# Nanobody mutations against an NlpC/P60 domain-containing protein

The target is an NlpC/P60 domain-containing protein from unclassified Gammaproteobacteria.

Target sequence: MRMRDSAGLAGILTTLLLAAGCADTPARDPRGHGASVPEPALRAPIADLALAMVGVPYRYGGSDPDEGFDCSGLVYYTYTSNGYAVPRTSRAQFAVARPIPLAEAAAGDLVFFKDEAKLSHVGIYLGDGRFVHAPSSGGTVRVAKLDAPYYQEHLVAVGRLLP

Starting nanobody, numbered sequentially: QVQLQESGGGLVQAGGSLRLSCAASGTTSGYIYTGWYRQAPGKQREWVAGIFNTGRILYADFVKGRFTISRDNAKNTVFLQMNSLKPEDTAVYYCNRISRSSGSGDPPWGKGTQVTVSS

Predicted structure:
Amino acid sequence: MRMRDSAGLAGILTTLLLAAGCADTPARDPRGHGASVPEPALRAPIADLALAMVGVPYRYGGSDPDEGFDCSGLVYYTYTSNGYAVPRTSRAQFAVARPIPLAEAAAGDLVFFKDEAKLSHVGIYLGDGRFVHAPSSGGTVRVAKLDAPYYQEHLVAVGRLLP
Amino acid sequence: QVQLQESGGGLVQAGGSLRLSCAASGTTSGYIYTGWYRQAPGKQREWVAGIFNTGRILYADFVKGRFTISRDNAKNTVFLQMNSLKPEDTAVYYCNRISRSSGSGDPPWGKGTQVTVSS
């Protein structure tokens, strides 16, 4: 039973995002370009702010630490607090993110997940197979690992908003 | 592993002040952020303020202008100066420290320090 090849996972992610996502998203284009400015030092502050939010409760529709976060609200907060405009919903965030191979992912990049056939969740990559997310009602912002079975099965893409 | 000790709580009248301390011992390399949280009885723990190792400071809107976070690197201690205290500030206050190597799940919480603000 050789179902979970590590090379296959990274290749599947890259191949599916580049081939399937582009073909199935006809109106998808880079929007606005809040991520057009190349500033590698700005990605580390995004990941650090996401880590600082660990322990903040999940809140549907939430986008700051006072009220709590949903998954895309955490992305929204961390990026806008560092001076970058990003869309509010995970679907819009996915639409504007440039897909990248997992092997090239860096701290601050986004990891996108589906539930069934629908994009449903997003987190902020930390490096070393770890990401921060606001998971669901009753939970708190927390660190998780991409190699956990649920996240391996549901990973759609890694996306980059900043160069 | 870092061990954290919260202190400085107590009973104070509305309008008063308290200074909380978060003293760290053990290995402190690699941390990037120290945060203050609070929990009132029957309520969810909520974020209050935090300070990054770079000196960047964040405050919750509900404490804006009343609380000040600071640190003393020589004593490995982060402080929360709380002024103009209100009965709504009554809670157990906790500190926490985050590193880039933080593992999965929630960080361990200490016993905290009780702050009680009488009207």

All complexes here are computer models, so every binding outcome is a prediction rather than a measurement.

## G to D at position 103

Q: The binder's G103, in CDR3, grazes the target's V143. What does D do here?

A: Expected binding is about the same. D103 also only grazes V143, and the starting design remains the baseline.

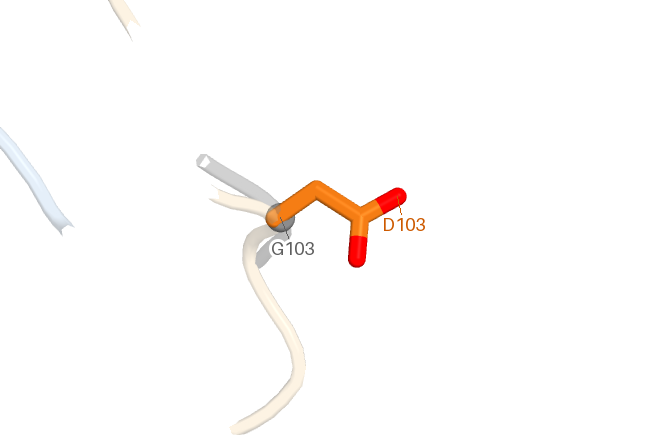
G to D at position 103, with no target residue close enough to draw; close-ups show old side chains in gray, new ones in orange and target residues in blue. Only one of the repeated predictions is pictured each time, with dashes for its possible hydrogen bonds; a bond that most other predictions lack is treated as absent in the text.

## T to D at position 54

Q: The binder's T54, in CDR2, has no steady target contact. Does changing it to D matter?

A: This variant is expected to be a stronger binder and becomes the baseline. D54 has no steady contact either, and the binder's R56 loses a hydrogen bond to the target's S81 backbone, so the contacts don't explain the gain.

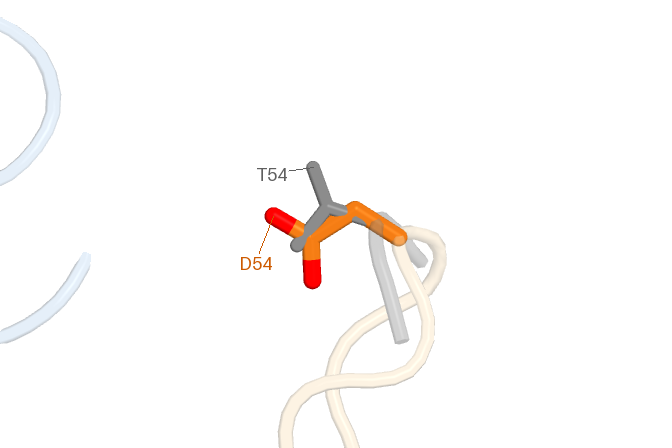
T to D at position 54, with no target residue near enough to show.

## Y to N at position 33

Q: The binder's Y33, in CDR1, packs against the target's A52. How does N compare?

A: A much weaker binder is expected, and the model cannot place it with confidence. A small polar amide probably cannot replace the ring's broad surface.

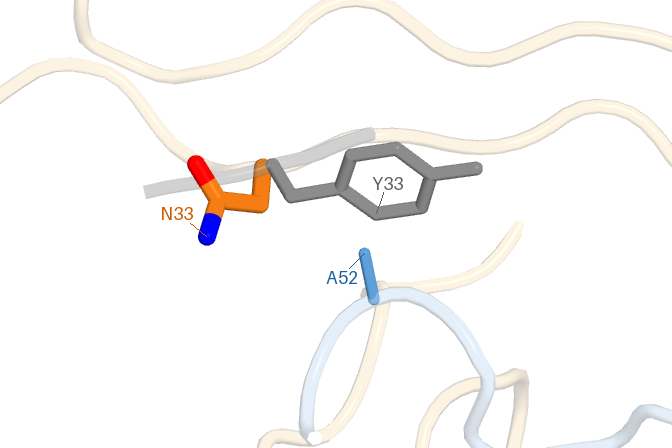
Y to N at position 33 by target A52, with the variant overlaid on the baseline's pose.

## Y to T at position 33

Q: What if T replaces the binder's Y33 against the target's A52?

A: This too is expected to be a far weaker binder. Again no reliable pose emerges, perhaps because T is too small.

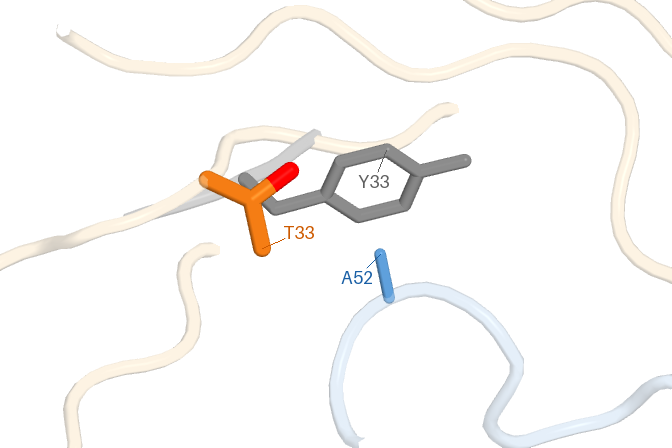
Y to T at position 33, with target A52.

## Y to I at position 33

Q: How does hydrophobic I fare in place of the binder's Y33, which rests on the target's A52?

A: Expected binding falls sharply, so Y33 stays. I33 still packs against A52, suggesting that hydrophobic contact alone is insufficient and that size or shape matters.

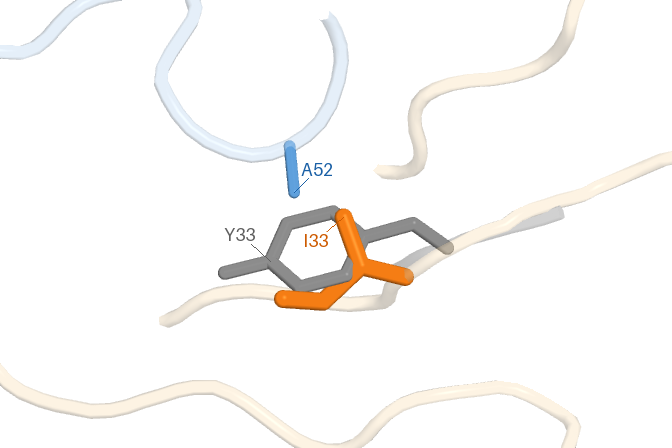
Y to I at position 33, with target A52.

## S to G at position 101

Q: The binder's S101, in CDR3, brushes the target's R130. What happens with G?

A: The variant is expected to bind about equally well and is not kept. G101 still brushes R130, and the binder's Y37 gains packing against the target's V56. The serine side chain seems to contribute little.

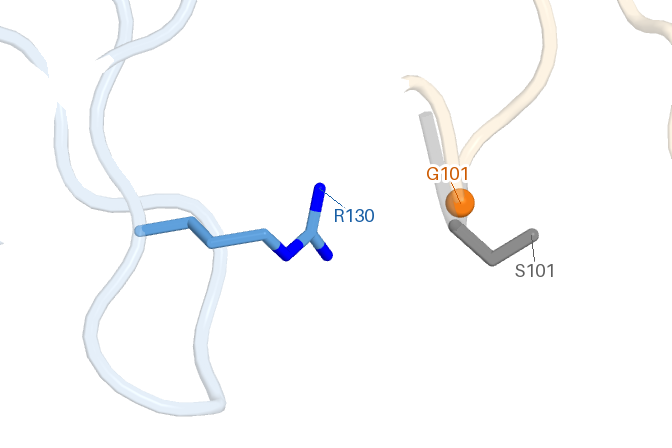
S to G at position 101, with target R130.

## S to L at position 102

Q: The binder's S102, in CDR3, makes a backbone hydrogen bond to the target's R130. What does L change?

A: It is expected to give a stronger binder, and the baseline now carries D54 and L102. Leucine keeps the hydrogen bond and packs against the target's L51, V54 and V143. Covering this hydrophobic patch likely accounts for the gain.

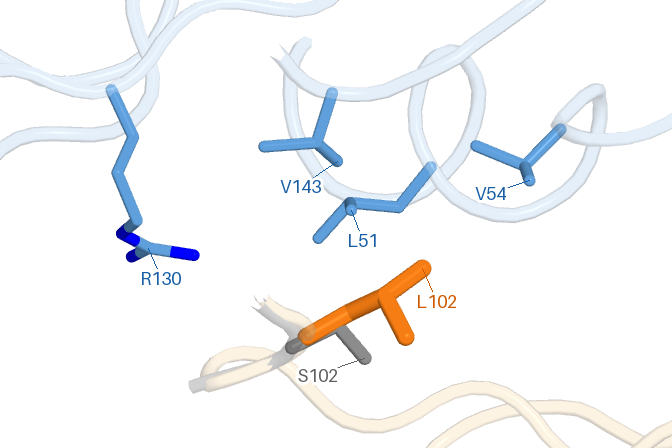
S to L at position 102, with target L51, V54, R130 and V143.

## G to D at position 103

Q: The binder's G103 grazes the target's V143. How does D fare on the current baseline?

A: This time a stronger binder is expected, and D103 joins the baseline. It lightly touches the target's R130, V143 and K145, while the binder's G105 loses its backbone hydrogen bond with V143. A negative charge may suit the two basic neighbors. The earlier neutral result suggests that the benefit depends on the other mutations.

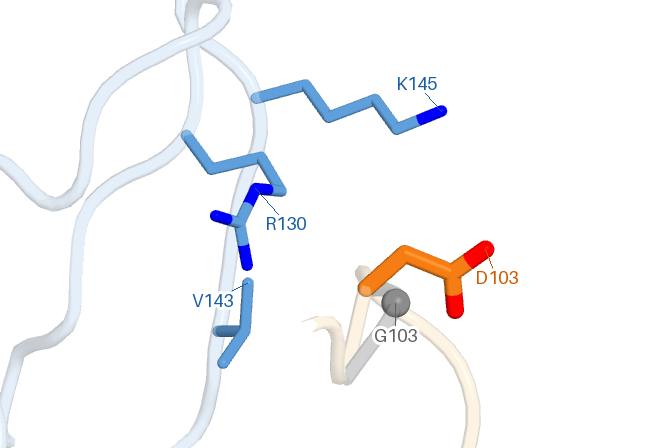
G to D at position 103, with target R130, V143 and K145.

## L to V at position 102

Q: The binder's L102 packs against the target's L51, V54 and V143 and bonds to R130 through its backbone. What about V?

A: The variant is expected to be a much weaker binder, so L102 stays. The hydrogen bond survives but the packing disappears, probably because valine is too short. A new salt bridge from the binder's D103 to the target's K145 does not compensate.

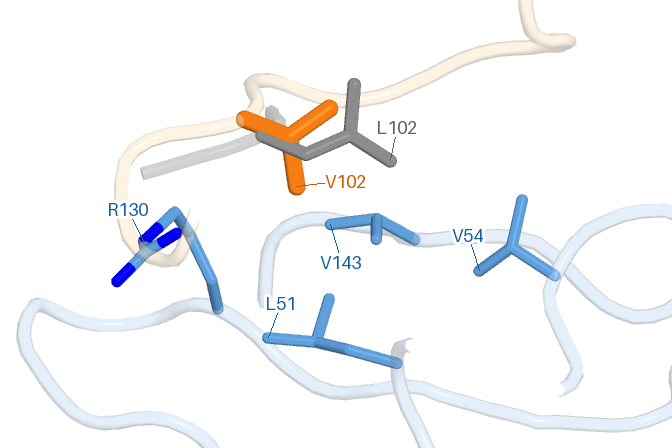
L to V at position 102, with target L51, V54, R130 and V143.

## R to Y at position 100

Q: The binder's R100, in CDR3, forms a salt bridge with the target's D48 and a backbone hydrogen bond to R130. What follows from Y?

A: Expected binding is far weaker, and R100 is retained. Y100 keeps the backbone bond, but losing the charge pair is the likely cost. Among other changes, the binder's Y37 stops packing against the target's G55 and V56.

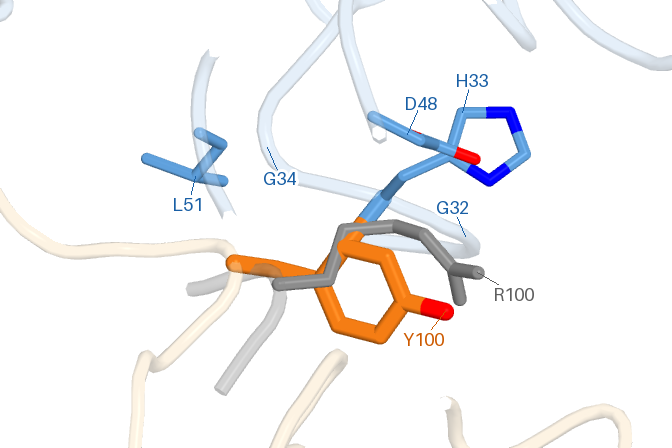
R to Y at position 100, with target G32, H33, G34, D48 and L51.

## L to T at position 58

Q: The binder's L58, in CDR2, skims the target's L49, M53 and Y77. How does T perform?

A: A far weaker binder is expected, so L58 remains. T58 has no steady contact, and the pose shifts. Leucine's light hydrophobic contacts may help seat the nanobody.

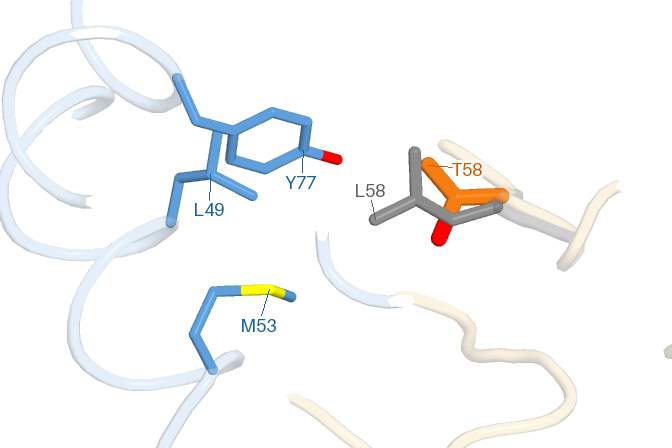
L to T at position 58, with target L49, M53 and Y77.

## D to Y at position 103

Q: The binder's D103 lightly touches the target's R130, V143 and K145. What does Y bring?

A: It is expected to make a weaker binder, and D103 stays. Y103 packs against K145 and hydrogen-bonds to it, yet the negative charge may be worth more than these added contacts.

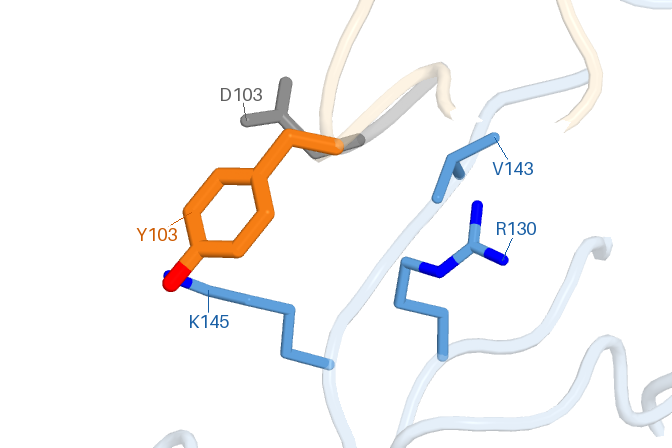
D to Y at position 103, with target R130, V143 and K145.

## Y to T at position 33

Q: The binder's Y33 still packs against the target's A52. How does T do alongside L102 and D103?

A: Once more, the variant is expected to be a much weaker binder and is dropped. T33 reaches A52, but the pose shifts and the binder's Y37 loses its packing against the target's V56. The ring may help set the binder's orientation.

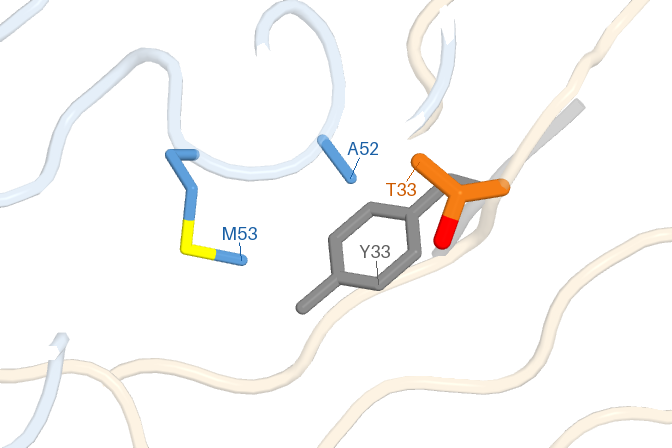
Y to T at position 33, with target A52 and M53.

## L to Q at position 102

Q: The binder's L102 covers the target's L51, V54 and V143. What happens with polar Q?

A: Expected binding is essentially unchanged, and the baseline keeps L102. In a shifted pose, Q102 packs against L51 and V143 and retains the backbone bond to the target's R130. Since S and V both trail L, reach seems more important than hydrophobicity alone.

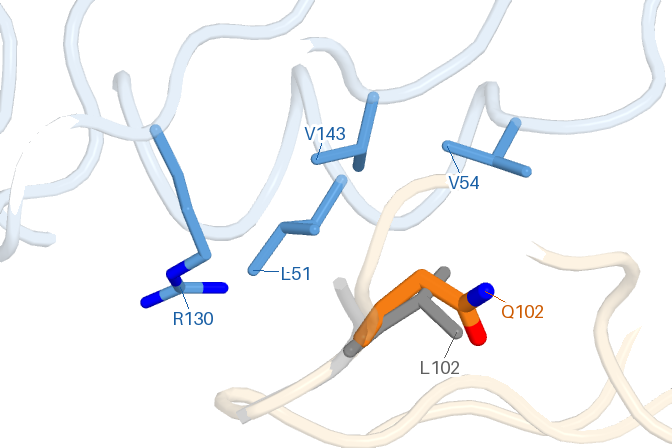
L to Q at position 102, with target L51, V54, R130 and V143.

## Y to F at position 33

Q: What if the binder's Y33, packed against the target's A52, loses its hydroxyl to become F?

A: F is expected to bind about as well, and the baseline stands. F33 also packs against A52. Given the results for N, T and I, the aromatic ring appears essential and the hydroxyl dispensable.

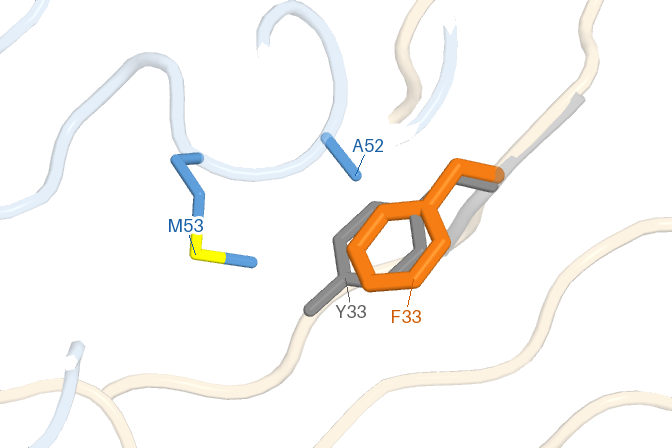
Y to F at position 33, with target A52 and M53.

## The best design and what the target favors

The best design carries T to D at position 54, S to L at position 102 and G to D at position 103. It is expected to be a much stronger binder than the starting nanobody, and its interface is modeled with confidence.

Final sequence: QVQLQESGGGLVQAGGSLRLSCAASGTTSGYIYTGWYRQAPGKQREWVAGIFNDGRILYADFVKGRFTISRDNAKNTVFLQMNSLKPEDTAVYYCNRISRSLDSGDPPWGKGTQVTVSS

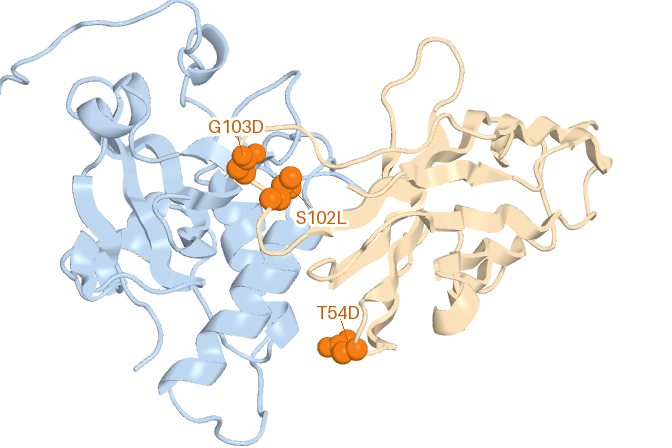
The final complex, with the target pale blue, the binder pale orange and the changed side chains as orange spheres.

The predictions favor a binder that covers the target's hydrophobic surface around L51, A52 and V54. On the binder, they favor an aromatic ring at 33, R at 100 to pair with the target's D48, L at 58, and a side chain with the reach of L or Q at 102. D is preferred at 103, near the target's R130 and K145, and at 54 for reasons that remain unclear. The binder's I32, Y37, W47, F52 and I98 also pack into the interface but are untested.

The models argue against non-aromatic residues at binder position 33, shorter side chains at 58 or 102, and giving up the charge at 100 or 103. Extra contacts with the target's K145 are no guide on their own, since they appear in several variants expected to bind more weakly.